# Redesigning a minibinder for a Marinococcus acetyltransferase

The target, a GNAT family acetyltransferase from Marinococcus: MAVTTTFLNKRSDYKKAYKVIQSLRPSLSWEAFNDYLSRHPSYQLLALKEDGAVVSVAGLEILESLAWGRHAWIHELVTAENARSSGHGETLLRAVHQYAEKHGCTEVILSSGLQRTDAHRFYERLDYQASSYVFRYTL

The starting binder, 79 residues long: SENDRLRDDVIELLDEPGISPHQDEARKLYYQARGALRKFNLLVDDDDDDSAAAQAARAQLQEMLAELQRYRDRLEAAQ

The predicted pose of the binder on its target:
């Protein structure tokens, strides 16, 4: 089995990534995803492929802010349901760390819903530290 | 393929340290090139797409490649 990590750069691969991300965002349509990619070229898709199939996807962006300096924000980190428990999420996240470091980032940051306790244990095992609440106000 | 080579040439320049760590001009050029690359990638997989939209996106990405190359050349000349 050949396992690789690579940035996705073709519409056909974007469609494969969409199917993986849809498990995290079940109401996301392909049209909405395609539109988002068109309007947000700084949003990059790093994928783990196993035997040519996209099995894990990270949607990320290199940002700068006063609070965190130059950092990589992970918007999505998703492994296909049939490929879980094989360490793919960790492998992909380490590739994100390497990419962020090469681009001068000092942190990799994400938010995770309060209910996602399995995800919280995953990140903590990889030495992430919970640091803030996200407060939302509906307009 | 020719489209893949164009993609790779642009990406190689976008990953060069001189583009990323420089002034506001380098940052503006970087995001413009990322935009052209994304548009091309959303429209075109293979070399055989001859639509007017695909041709325009390819030409725009080729122009961005030339601009990135000129900017790199300016950086090297300033060293």

The site includes target N9, K10, R11, S12 and Y14, the stretch from L37 to Q44, and R70, K102 and H103. The binder meets it through helix 1, helix 2 and the following loop. All structures and binding effects here are computed, not measured. Each design alters the baseline, the best binder so far, which is replaced only when a design improves on it.

## Design 1: D4E, D15Q and M64A

In silico, this variant's affinity declines relative to the baseline. Binder E4 keeps the salt bridge with target K10, Q15 grazes target H103 as the aspartate did, and position 64 stays off the interface. These contacts do not explain the decline.

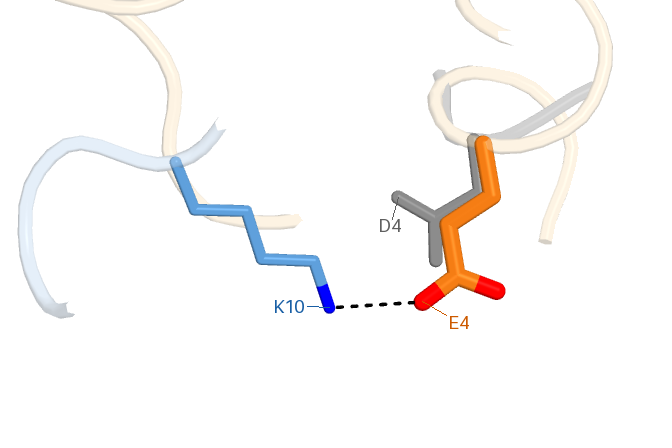
D4E beside target K10, with the old side chain gray, the new one orange and target residues blue. These views use one predicted model apiece and draw its polar contacts as dashes; the text follows the consensus of the predictions, so the two can differ.

## Design 2: R7A and L42Y

With R7A and L42Y, predicted binding is impaired. Alanine gives up the arginine's contacts with target N9 and K10. Binder L42 lay against target Y14, L37 and S38; in a shifted pose, the tyrosine lies against N34, D35 and S38. The ring may fit the leucine's place poorly.

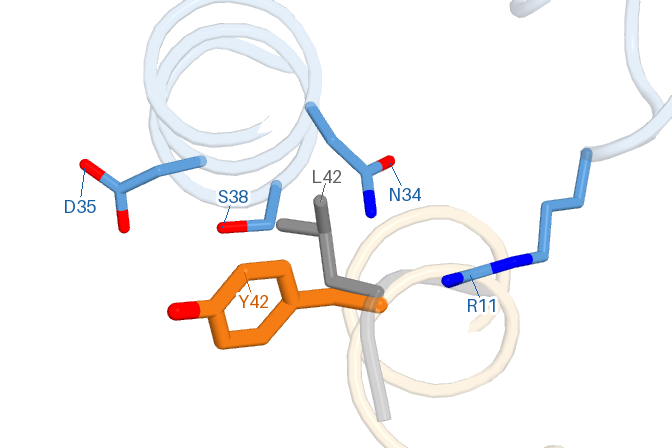
L42Y with target R11, N34, D35 and S38, the old binder overlaid on the new pose.

## Design 3: L42W and L43Y

Together, these changes appear to disfavor binding strongly, and the model finds no reliable pose. Binder L43 only brushed target R11, so crowding by tryptophan at the more engaged position 42 is a plausible cause.

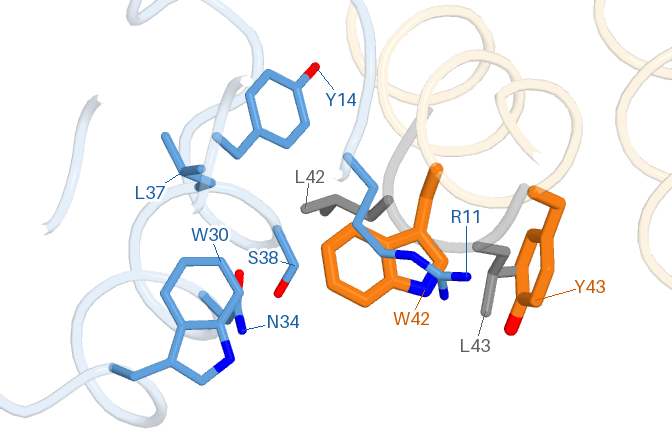
L42W and L43Y near target R11, Y14, L37 and S38.

## Design 4: N41D and L42F

Computed affinity falls far below the baseline, with no dependable pose. Binder N41 hydrogen-bonded to the backbone of target N9, and aspartate lacks its side-chain donor. Phenylalanine again puts a ring at 42. Either could be responsible.

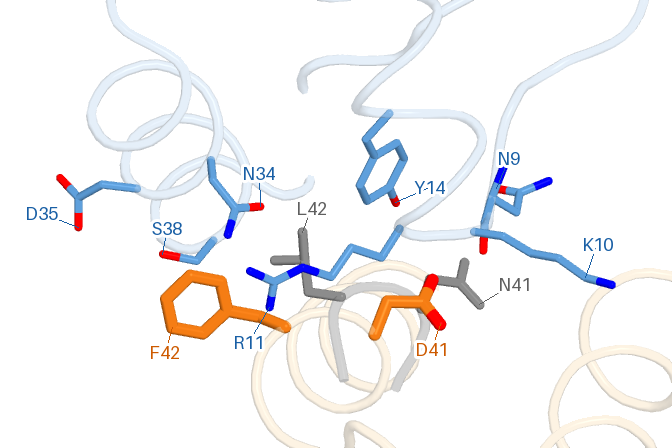
N41D and L42F near target N9, R11, Y14 and S38.

## Design 5: D15S and L42S

These changes bring a large predicted impairment and leave the pose uncertain. Binder D15 scarcely reached target H103, whereas a small, polar serine at 42 probably cannot cover target Y14 and L37 as leucine does.

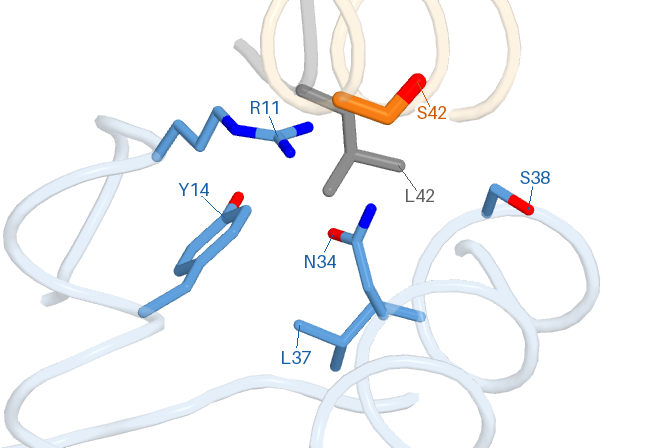
L42S near target Y14, L37 and S38.

## Design 6: Y30T, K39Q and L43A

As a set, these changes appear binding-neutral, and the baseline stands. Binder Q39 gains hydrogen bonds to target S38, while positions 30 and 43 lose faint contacts with target Q44 and R11. Those two side chains seem dispensable, although gains and losses may cancel.

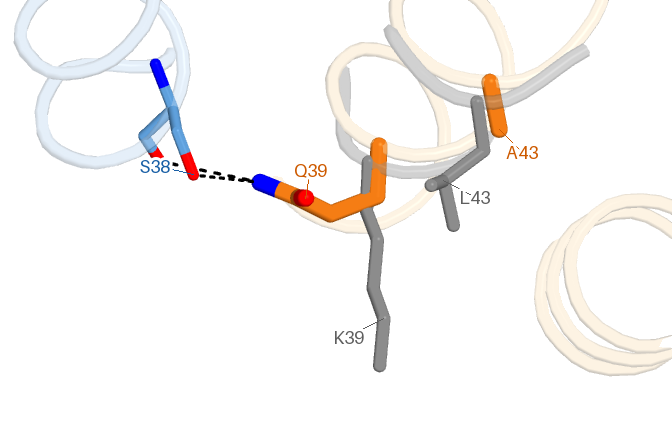
K39Q and L43A with target S38.

## Design 7: R34Q and D45S

Modelled affinity declines, and no convincing pose emerges. Binder R34 only skimmed target P41, Q44 and Y99, but D45 hydrogen-bonded to S12 and the R11 backbone. Serine's shorter reach and lack of charge may suit this basic region less well.

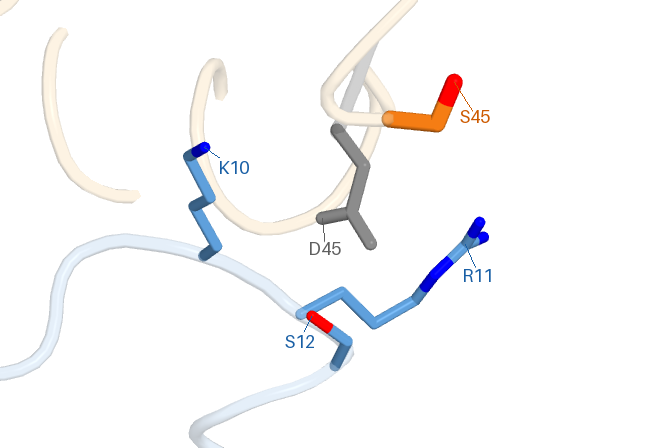
D45S near target K10, R11 and S12, the variant overlaid on the earlier pose.

## Design 8: N41S and E63R

Here the prediction is enhanced binding, and both changes enter the baseline. Binder S41 keeps the asparagine's hydrogen bonds to the target N9 and R11 backbone and its packing against N9 and Y14, so a smaller donor evidently suffices. Position 63 remains away from the target. The contacts offer no clear reason for the gain.

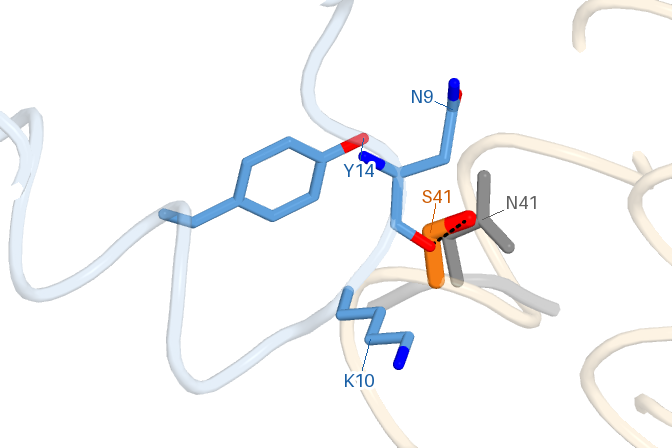
N41S with target N9, K10 and Y14.

## Design 9: L37F and R38F

This pair appears highly unfavorable to binding, with no trustworthy pose. Binder L37 was marginal, but R38 hydrogen-bonded to target Y14 and the backbone of target L37, H40 and Y43. A phenyl ring cannot replace those bonds, which likely accounts for much of the loss.

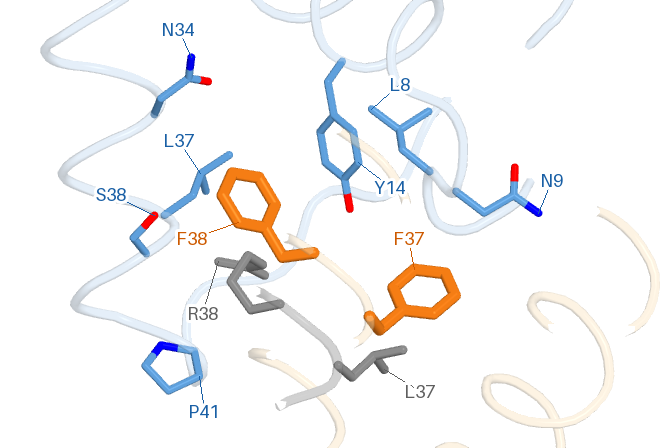
L37F and R38F near target N9, Y14, L37 and P41.

## Design 10: H22V and L42M

In silico, affinity drops sharply and the pose is unresolved. Valine cannot make binder H22's hydrogen bond to target R70. Methionine stays hydrophobic but lacks leucine's branched shape, which may matter against target Y14 and L37.

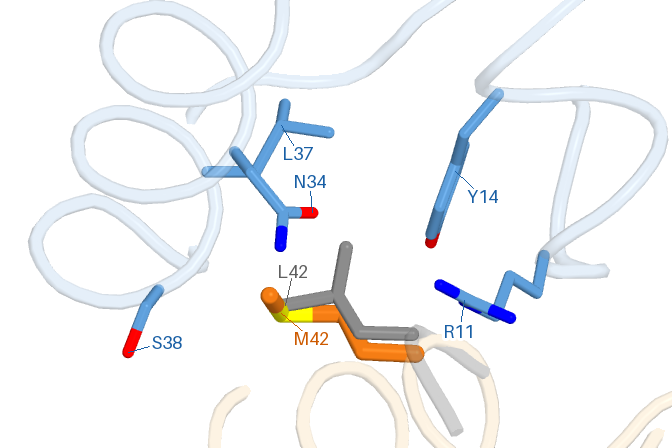
L42M near target Y14, L37 and S38.

## Design 11: R7Q, D15L and S20D

The expected result is greatly impaired binding. The new contacts look attractive: binder L15 meets target F7, and D20 forms a salt bridge with target R70. However, Q7 trades packing on target N9 and K10 for a hydrogen bond to the N9 backbone, and binder S41 and D45 lose contacts with N9 and R11. The gains may come at the expense of the central interface.

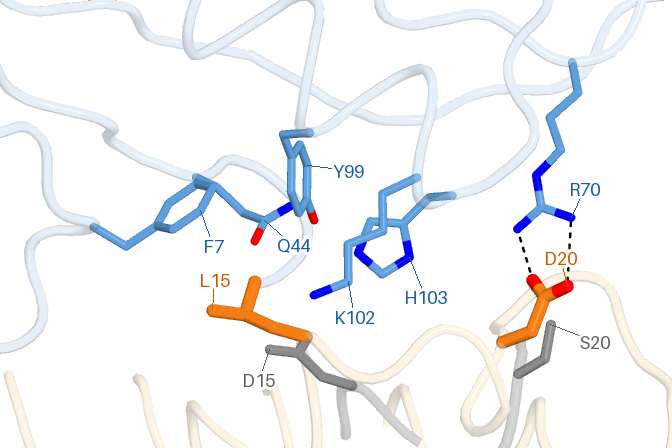
D15L and S20D with target F7, R70, K102 and H103.

## Design 12: I11N and R34V

These changes appear to weaken binding severely, and no pose is credible. Binder I11 rested on target N9, while R34 lightly touched P41, Q44 and Y99. Valine also favors helices less than arginine does, but such modest contacts leave the size of the loss unexplained.

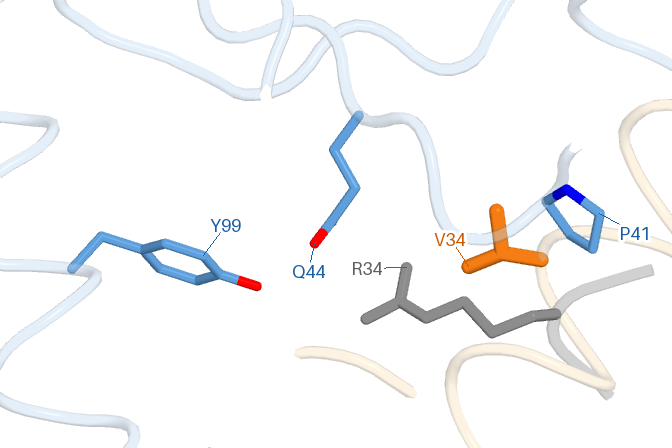
R34V near target P41, Q44 and Y99.

## Design 13: P17L and I19R

Computed affinity improves, and this pair is carried forward. Binder L17 makes no lasting contact, and R19 sits near the like charge of target K102. Between them, however, the G18 backbone gains hydrogen bonds to target R70 and H103. Removing proline may let the end of helix 1 settle differently, though neither change is tested alone.

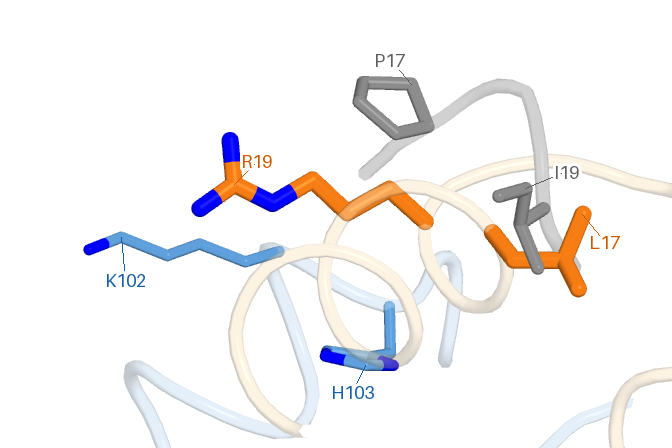
P17L and I19R with target K102 and H103, the old binder overlaid on the new pose.

## Design 14: R7K and R34W

Predicted binding suffers a large impairment. Binder K7 hydrogen-bonds to the target N9 backbone but loses the arginine's packing. W34 lies against target F7 and Q44 without the hydrogen bond R34 now makes to Q44. The links from binder D4 to target K10 and from G18 to R70 also vanish, suggesting a wider disturbance.

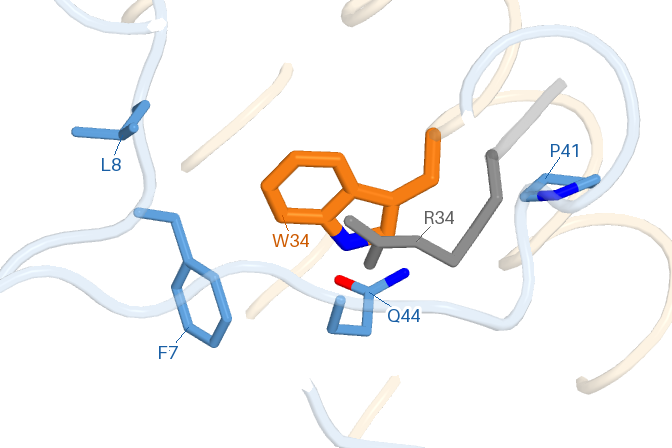
R34W with target F7, L8, P41 and Q44.

## Design 15: R19I and R38M

Taken together, these changes appear strongly detrimental to binding. Binder M38 still lies against target Y14 and L37 but makes none of the arginine's hydrogen bonds. I19 takes over the backbone bonds to target R70 and H103 from G18. Hydrophobic contact alone seems insufficient at 38.

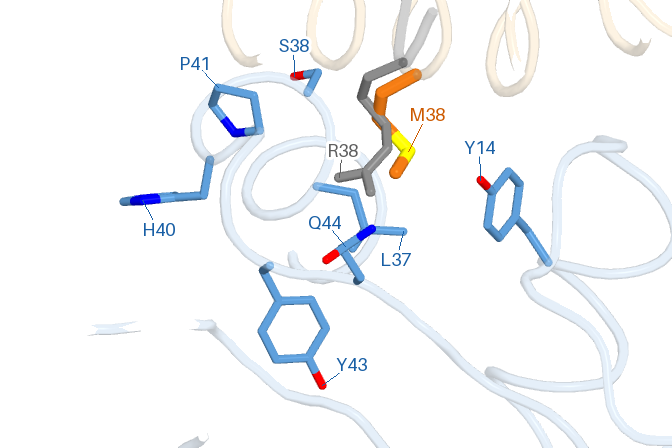
R38M near target Y14, L37, H40, P41 and Y43.

## Design 16: R7H, D15E and R19N

Modelled affinity is far lower than the baseline's. Binder H7 still contacts target N9 and K10, E15 makes no lasting contact, and N19 removes the like charge beside target K102. Elsewhere, binder G18 and R34 lose hydrogen bonds to target R70 and Q44, which may outweigh a new salt bridge from binder R27 to target E64.

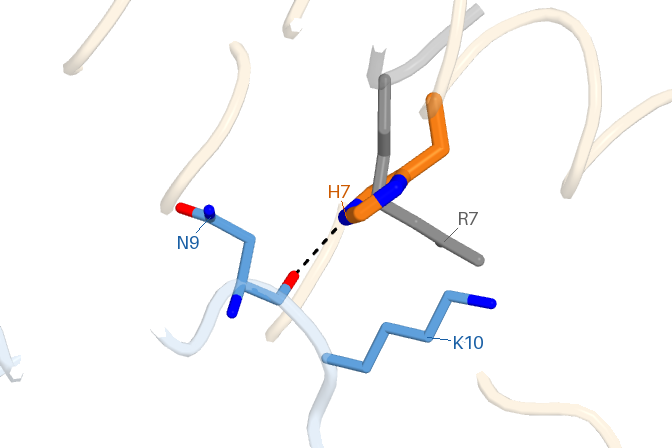
R7H with target N9 and K10.

## Design 17: R38V and L42Y

The predicted consequence is a large loss of binding, with no reliable pose. Valine cannot supply binder R38's hydrogen bonds, and tyrosine replaces the leucine against target Y14 and L37. Both contacts are probably compromised.

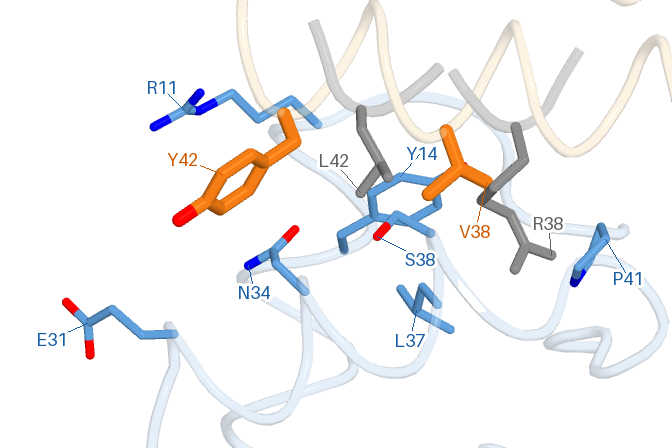
R38V and L42Y near target Y14, L37, S38 and P41.

## Design 18: R7K, V44T and D48G

In combination, these changes appear to favor binding, and all are kept. Binder K7 hydrogen-bonds to the target N9 backbone, and T44 turns a glancing contact into a backbone hydrogen bond with target R11. G48 makes no contact, but binder D45 and D46 gain salt bridges to target R11 and K10. Glycine's flexibility may help the loop settle. Since R7K also occurs in the much poorer design 14, it cannot be credited by itself.

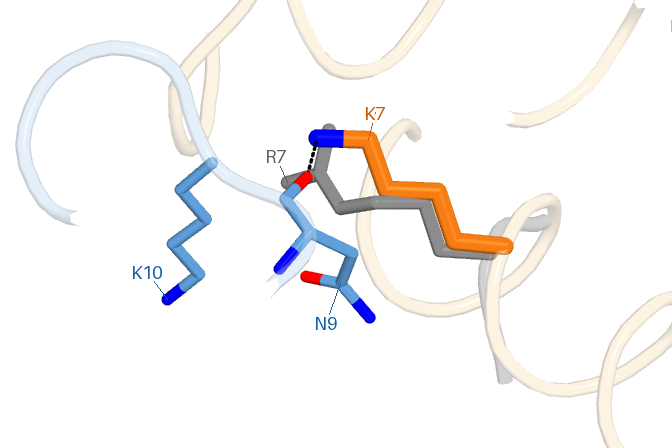
R7K with target N9 and K10.

## The final binder

Design 18 is the best overall, with a confidently modelled interface and predicted binding far better than at the start. It carries R7K, P17L, I19R, N41S, V44T, D48G and E63R.

Its sequence: SENDRLKDDVIELLDELGRSPHQDEARKLYYQARGALRKFSLLTDDDGDDSAAAQAARAQLQRMLAELQRYRDRLEAAQ

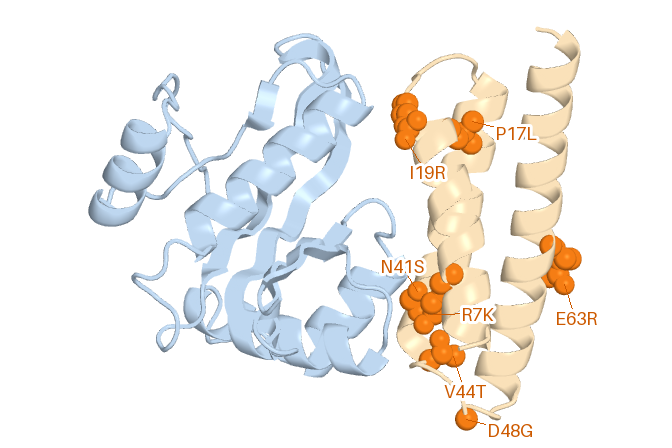
The final complex, with the target pale blue, the binder pale orange and the changed side chains as orange spheres.

## What this target wants

The predictions favor an interface centered on binder helix 2. Position 38 suits arginine, which donates hydrogen bonds to target Y14 and the backbone of L37, H40 and Y43. Position 42 suits leucine, against target Y14, L37 and S38. Position 41 suits a small neutral donor such as serine, facing the target N9 backbone, and arginine at 34 reaches target Q44.

Around this center, the models favor acidic side chains at binder 4, 45, 46 and 49, paired with target K10 and R11, and a loop whose backbone can bond to R11. Lysine or arginine serves at binder 7, beside target N9, while the backbone at 18 engages target R70 and H103.

The predictions argue against hydrophobic replacements for binder R38, against rings, serine or methionine at 42, against replacing R34, and against gaining peripheral contacts while central ones loosen. Because every design combines changes, these preferences are inferences from recurring patterns, best supported at positions 38 and 42.